Researcher: A tryptophan on one strand of the target, an Acinetobacter DUF4864 domain-containing protein, meets loops from both chains of this antibody Fv.

The target is: MIAASAQQNSKSAILFEALIDRNSEKIMALVEPNVRAAFLQNPDALNHVYGILPNYFLDQAEIVAVAQIDEQSAGEITKIDYAYIYPEEIVLLSVVYQGHEGGDDVVGLWVDVQHSTSS

The starting Fv is: VH: EVQLQESGPSLVKPSQTLSLTCSVTGDSVTSGYWNWIRKFPGNKLEYMGYISYLGLAYYNPSLKSRISITRDTSKNQYYLQLNSVTTEDTATYYCARDGHFFQLEYWGQGTTLTVSS VL: DVLMTQTPLSLPVSLGDQASISCRSSQSLSNFFGWDGLEWYLQKPGQSPKLLIYKASSRASGVPDRFSGSGSGTDFTLKISRVEAEDLGVYYCFQSAQKPKTFGAGTKLELK

Modeller: That is W110. Every structure and outcome here is a computed prediction, not a measurement. Antibody residues carry H: or L: for heavy or light chain, target residues have no prefix, and numbering is sequential along each chain.

Researcher: What do H:G32N and H:Y58F do, where neither original residue has steady target contact?

Modeller: The ranking hardly moves, so the starting design remains the current lead. Neither replacement engages the target, which probably explains it.

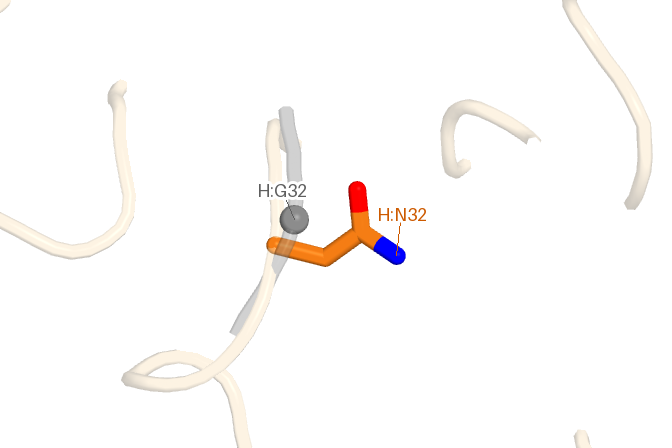
H:G32N, old side chain gray and new orange, with no target residue (blue in other close-ups) near enough to draw. The close-ups each come from a single predicted structure, whose polar contacts are dashed; the description keeps to bonds found in a majority of the models.

Researcher: And L:N31T with L:F33R? In CDR-L1, the asparagine touches A45, while the phenylalanine nestles among F39, L46, V49 and L109 and pairs with the L109 backbone.

Modeller: The design ranks far lower, and no reliable pose emerges. Arginine plausibly suits that hydrophobic pocket poorly, though either swap could contribute.

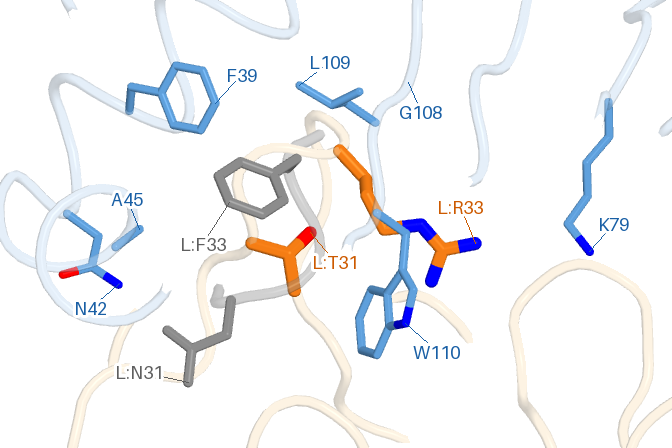
L:F33R and L:N31T near F39, A45, L109 and W110.

Researcher: What about H:Y33D and L:F32Y? H:Y33 hydrogen-bonds to D112 and Q114, and L:F32 rests on W110.

Modeller: That is a predicted loss. L:Y32 still meets W110, but the aspartate loses both bonds, perhaps being too short and repelled by D112.

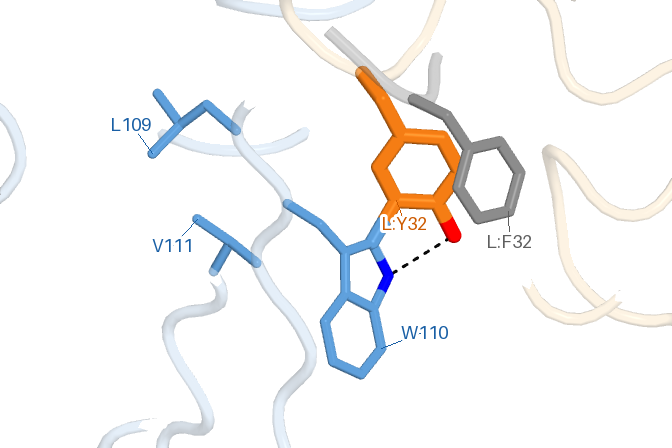
L:F32Y beside L109, W110 and V111.

Researcher: H:F101 in CDR-H3 touches I69 and I77, and L:S58 hydrogen-bonds to E71 and S73. How do H:F101W and L:S58D fare?

Modeller: The modelled interface improves, and both carry forward. Tryptophan keeps the old contacts, reaches K79 and V96, and hydrogen-bonds to E71. Its larger ring and NH donor may outweigh having L:D58, still bonded to S73, near the like-charged E71.

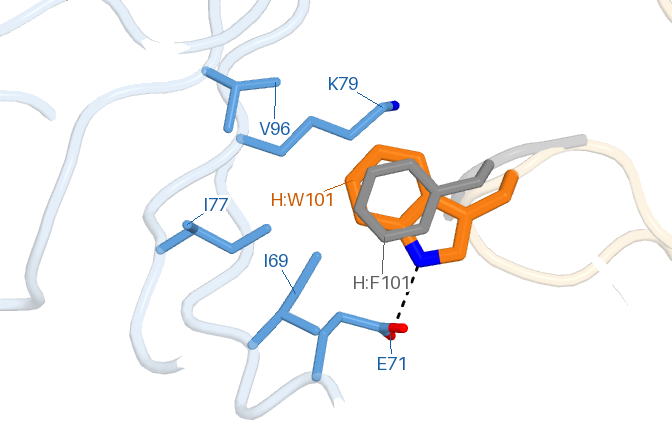
H:F101W among I69, E71, I77, K79 and V96.

Researcher: Take H:L56G with L:S96T. The CDR-H2 leucine lies against I90 and Q114; the serine has no stable partner.

Modeller: This ranks higher and becomes the current lead. Glycine only grazes the target, as threonine does W110, but H:A57 now pairs backbones with H115, and the H:G55 backbone bonds to T117. Removing bulk may let the loop settle against that strand.

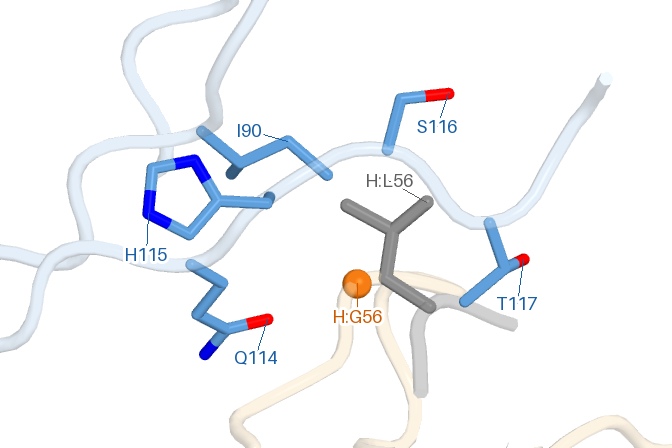
H:L56G near I90, Q114, H115 and T117.

Researcher: What happens with H:Y50L and L:K55P? The tyrosine bonds to D112 and touches Q114, and the lysine forms a salt bridge with E71.

Modeller: The modelled interaction gets weaker. Leucine merely brushes Q114 and proline has no steady contact, so the likely cost is that both acids lose a partner.

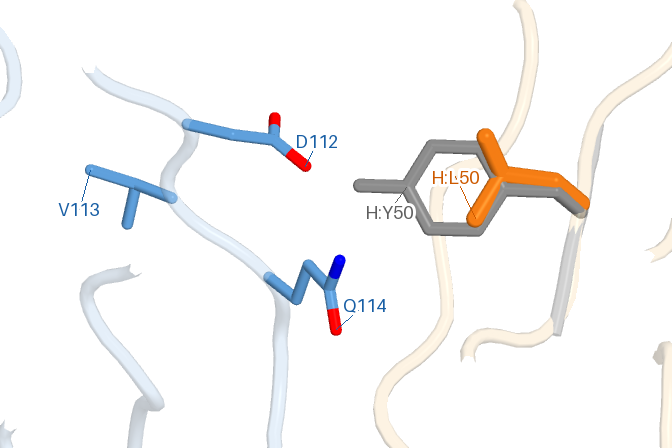
H:Y50L beside D112, V113 and Q114.

Researcher: And H:S52H with L:S30Y? H:S52 hydrogen-bonds to Q114, and L:S30 to Q41 and, through its backbone, N42.

Modeller: The predicted loss is large. Histidine keeps the Q114 bond and reaches L92, and tyrosine covers A37, A38 and Q41. However, the H115 backbone pairing and the bond from H:Y33 to Q114 disappear, suggesting crowding around CDR-H2.

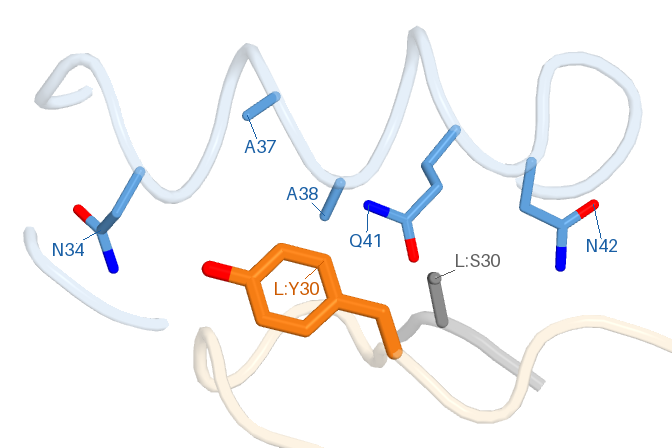
L:S30Y near A37, A38, Q41 and N42.

Researcher: Suppose that same Q114 partner takes H:S52T, alongside L:F32R. Where does L:F32 sit now?

Modeller: In the current lead it occupies the pocket of F39, A45, L46, V49 and L109, pairing with the L109 backbone. The swaps are computed to be strongly unfavorable. Threonine retains the Q114 bond, whereas arginine bonds to the V111 backbone and gives up L46 and L109. Charge in a greasy pocket is the likelier problem.

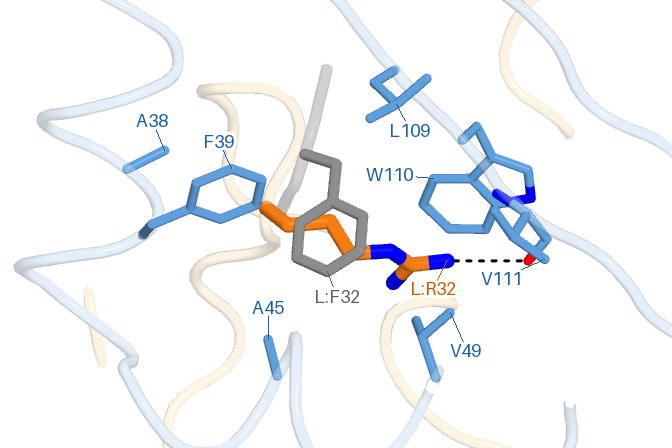
L:F32R with F39, A45, V49, L109 and V111.

Researcher: How about H:Y33P and H:A57R? The tyrosine touches L92 besides bonding to D112 and Q114, and the alanine pairs with H115.

Modeller: The ranking is essentially unchanged, and neither is kept. Arginine preserves the backbone pairing, while proline loses the tyrosine's contacts. New packing elsewhere on A65, I85 and W110 may compensate.

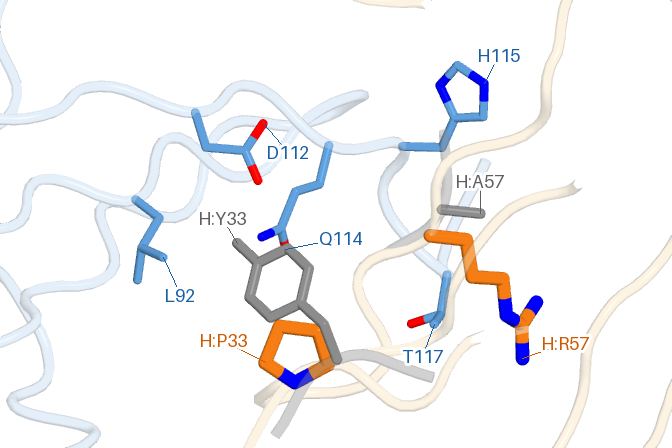
H:A57R and H:Y33P near L92, D112, Q114 and H115.

Researcher: This round combines H:A57T, at that backbone pairing, with L:S30L, replacing the serine bonded to Q41 and N42. What follows?

Modeller: A predicted gain, and both join the current lead. The backbone bonds to H115 and N42 survive, and leucine lies against A38 and Q41, where nonpolar contact with the helix may help. H:Y53 also picks up A65, and H:L54 trades I90 for I85, so neither swap gets sole credit.

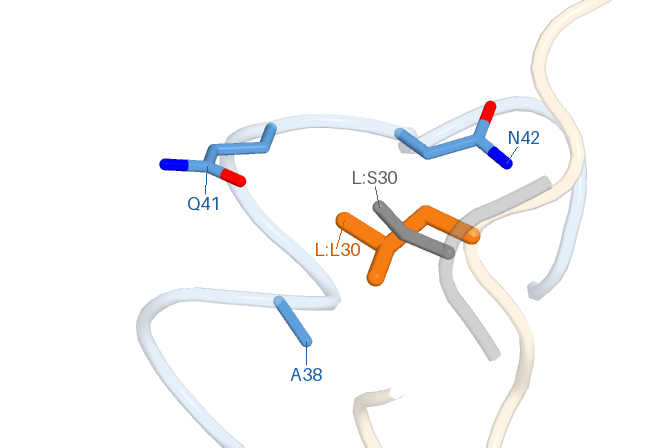
L:S30L beside A38, Q41 and N42.

Researcher: What of H:H100Y and L:F33R? The histidine touches I69 and bonds through its backbone to K79. The phenylalanine contacts L109 and W110, pairing backbones with L109.

Modeller: The modelled interface deteriorates sharply. Tyrosine meets A67 and I69, and arginine keeps only W110. Both backbone bonds vanish, which may unseat the loops.

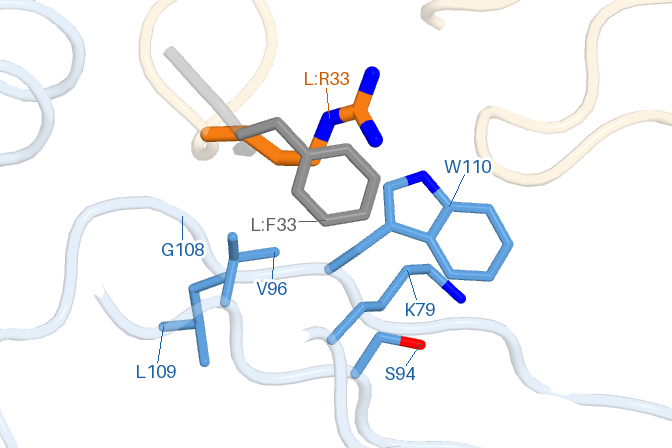
L:F33R near V96, G108, L109 and W110.

Researcher: And H:Y53H with L:S28T? The tyrosine covers V64 and A65, while the serine just skims N42.

Modeller: It ranks lower. Threonine stays equally peripheral, and histidine holds only V64, so the smaller, more polar ring may cover this nonpolar patch less well.

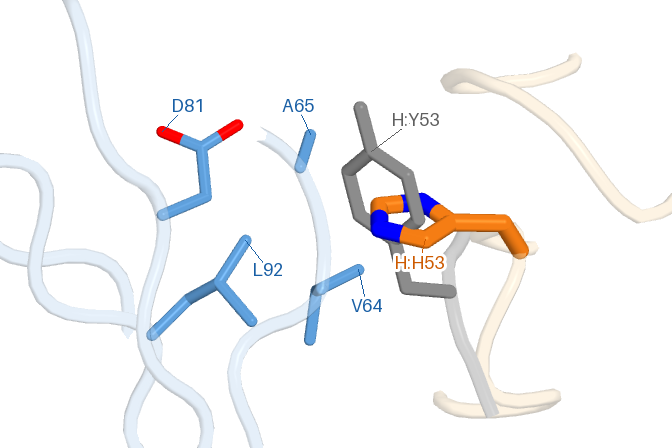
H:Y53H with V64, A65, D81 and L92.

Researcher: H:G56 grazes I90, Q114 and H115. In CDR-L3, L:K99 salt-bridges D112 and bonds to the V113 backbone. What do H:G56A and L:K99F give?

Modeller: A much weaker modelled interaction. Alanine touches Q114, but phenylalanine replaces neither lysine bond. Losing that charge pair probably matters, although the added methyl could also strain CDR-H2.

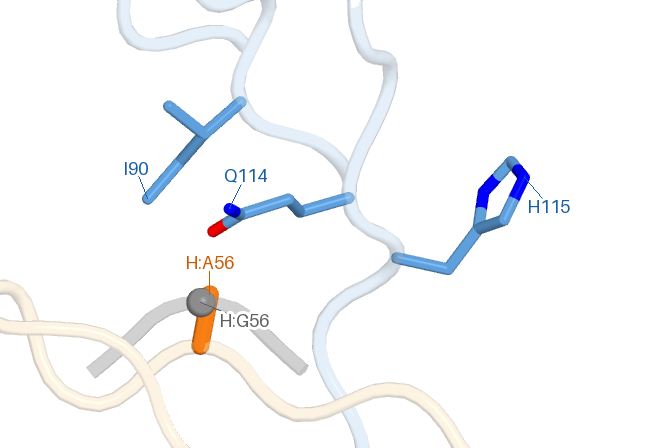
H:G56A beside I90, Q114 and H115.

Researcher: Consider H:Y33G and L:A97G. The tyrosine engages L92, D112 and Q114, and the alanine lightly brushes W110.

Modeller: Together they rank far lower. Neither glycine holds the target, and L:K99 loses its V113 bond. Since the earlier proline design tolerates losing this tyrosine, added flexibility may be part of the cost.

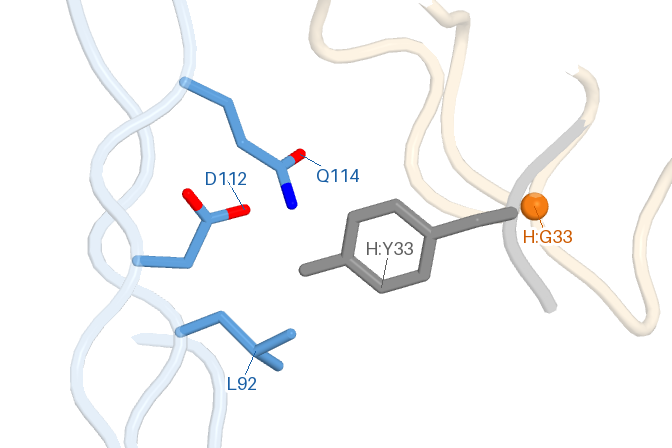
H:Y33G near L92, D112 and Q114.

Researcher: How do H:L54T and H:F102I compare? The leucine lies on E62, V64 and I85, the phenylalanine on W110.

Modeller: They are computed to be unfavorable. Threonine shifts to I90 and bonds to Q114, while isoleucine still touches W110. The new bond may not repay the lost leucine packing and aromatic contact.

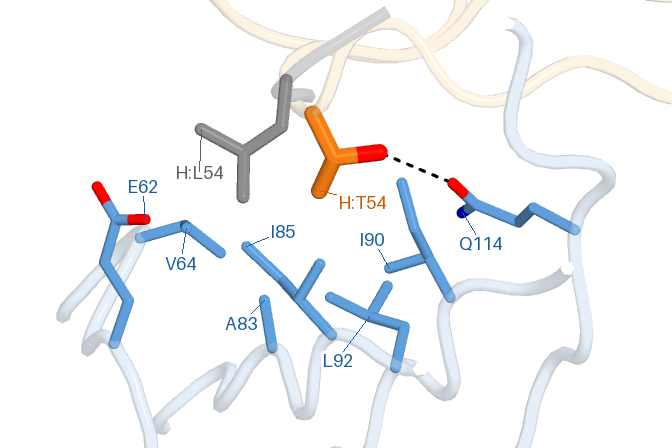
H:L54T among E62, V64, I85, I90 and Q114.

Researcher: What about H:Y50R, replacing a partner of D112 and Q114, with L:F32L in the pocket of F39, L46, V49 and L109?

Modeller: The modelled interface deteriorates. Yet arginine salt-bridges D112, and leucine keeps the pocket contacts and pairs with the L109 backbone. L:K99 loses its V113 bond, but the contacts don't clearly explain this result.

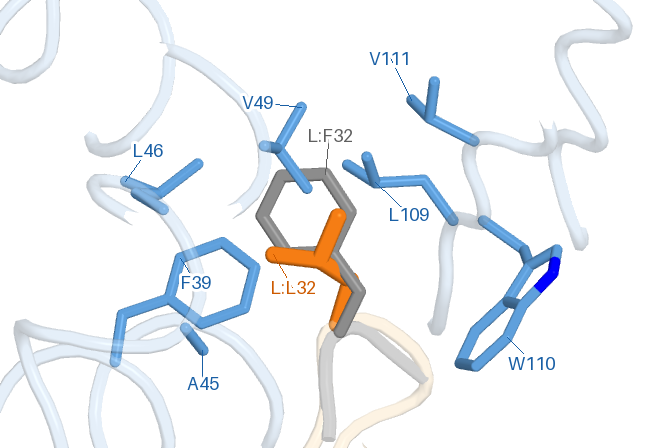
L:F32L amid F39, A45, L46, V49 and L109.

Researcher: And H:Y50S at that same D112 partner, with H:T57D at the H115 backbone pairing?

Modeller: That brings a large predicted loss. Aspartate keeps the pairing, adds another bond to H115 and touches T117, but serine appears too short to reach D112. Every round replacing H:Y50 ranks lower, though always with a second swap.

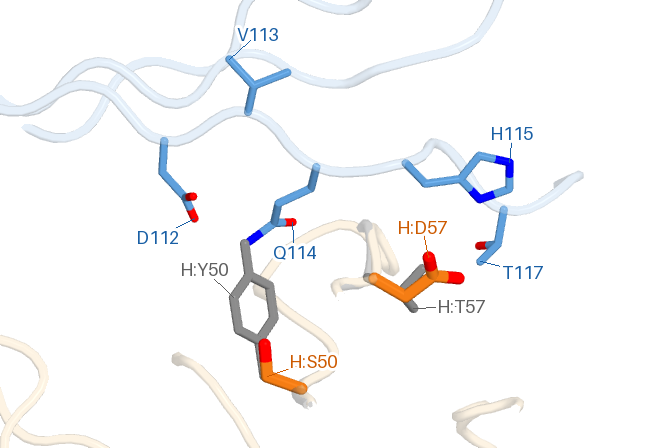
H:T57D and H:Y50S near D112, Q114, H115 and T117.

Researcher: Which design is best overall?

Modeller: The one carrying H:L56G, H:A57T, H:F101W, L:S30L, L:S58D and L:S96T. It ranks far higher than the start, with a confidently predicted interface.

Its sequence is: VH: EVQLQESGPSLVKPSQTLSLTCSVTGDSVTSGYWNWIRKFPGNKLEYMGYISYLGGTYYNPSLKSRISITRDTSKNQYYLQLNSVTTEDTATYYCARDGHWFQLEYWGQGTTLTVSS VL: DVLMTQTPLSLPVSLGDQASISCRSSQSLLNFFGWDGLEWYLQKPGQSPKLLIYKASDRASGVPDRFSGSGSGTDFTLKISRVEAEDLGVYYCFQTAQKPKTFGAGTKLELK

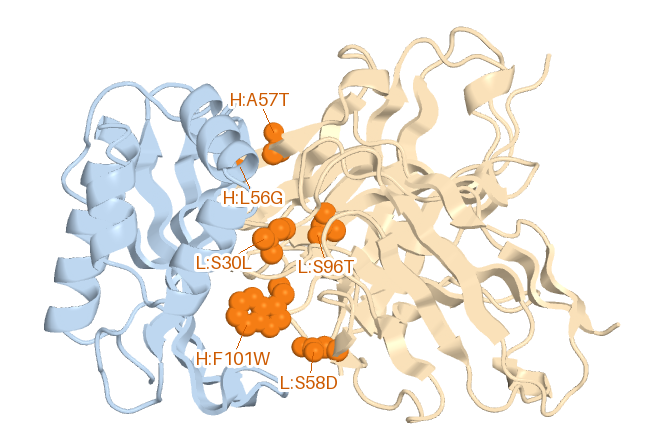
The final complex, target pale blue and binder pale orange, with side chains that differ from the start as orange spheres.

Researcher: So what does this target want from a binder?

Modeller: Because the swaps come in pairs, individual preferences are inferences. The predictions favor aromatics at L:F32 for the hydrophobic pocket, at L:F33 and H:F102 against W110, and at H:W101 between E71 and V96. They also favor nonpolar packing from L:L30, H:Y53 and H:L54.

Around D112 and Q114, they prefer hydrogen bonds from H:Y50, a small H:S52 and, less strictly, H:Y33, with lysines L:K99 and L:K55 answering D112 and E71. H:G56 appears to leave room for H:T57 to pair with H115. They disfavor arginine in place of the CDR-L1 phenylalanines, crowding beside Q114, and stripping the target's acids of their partners.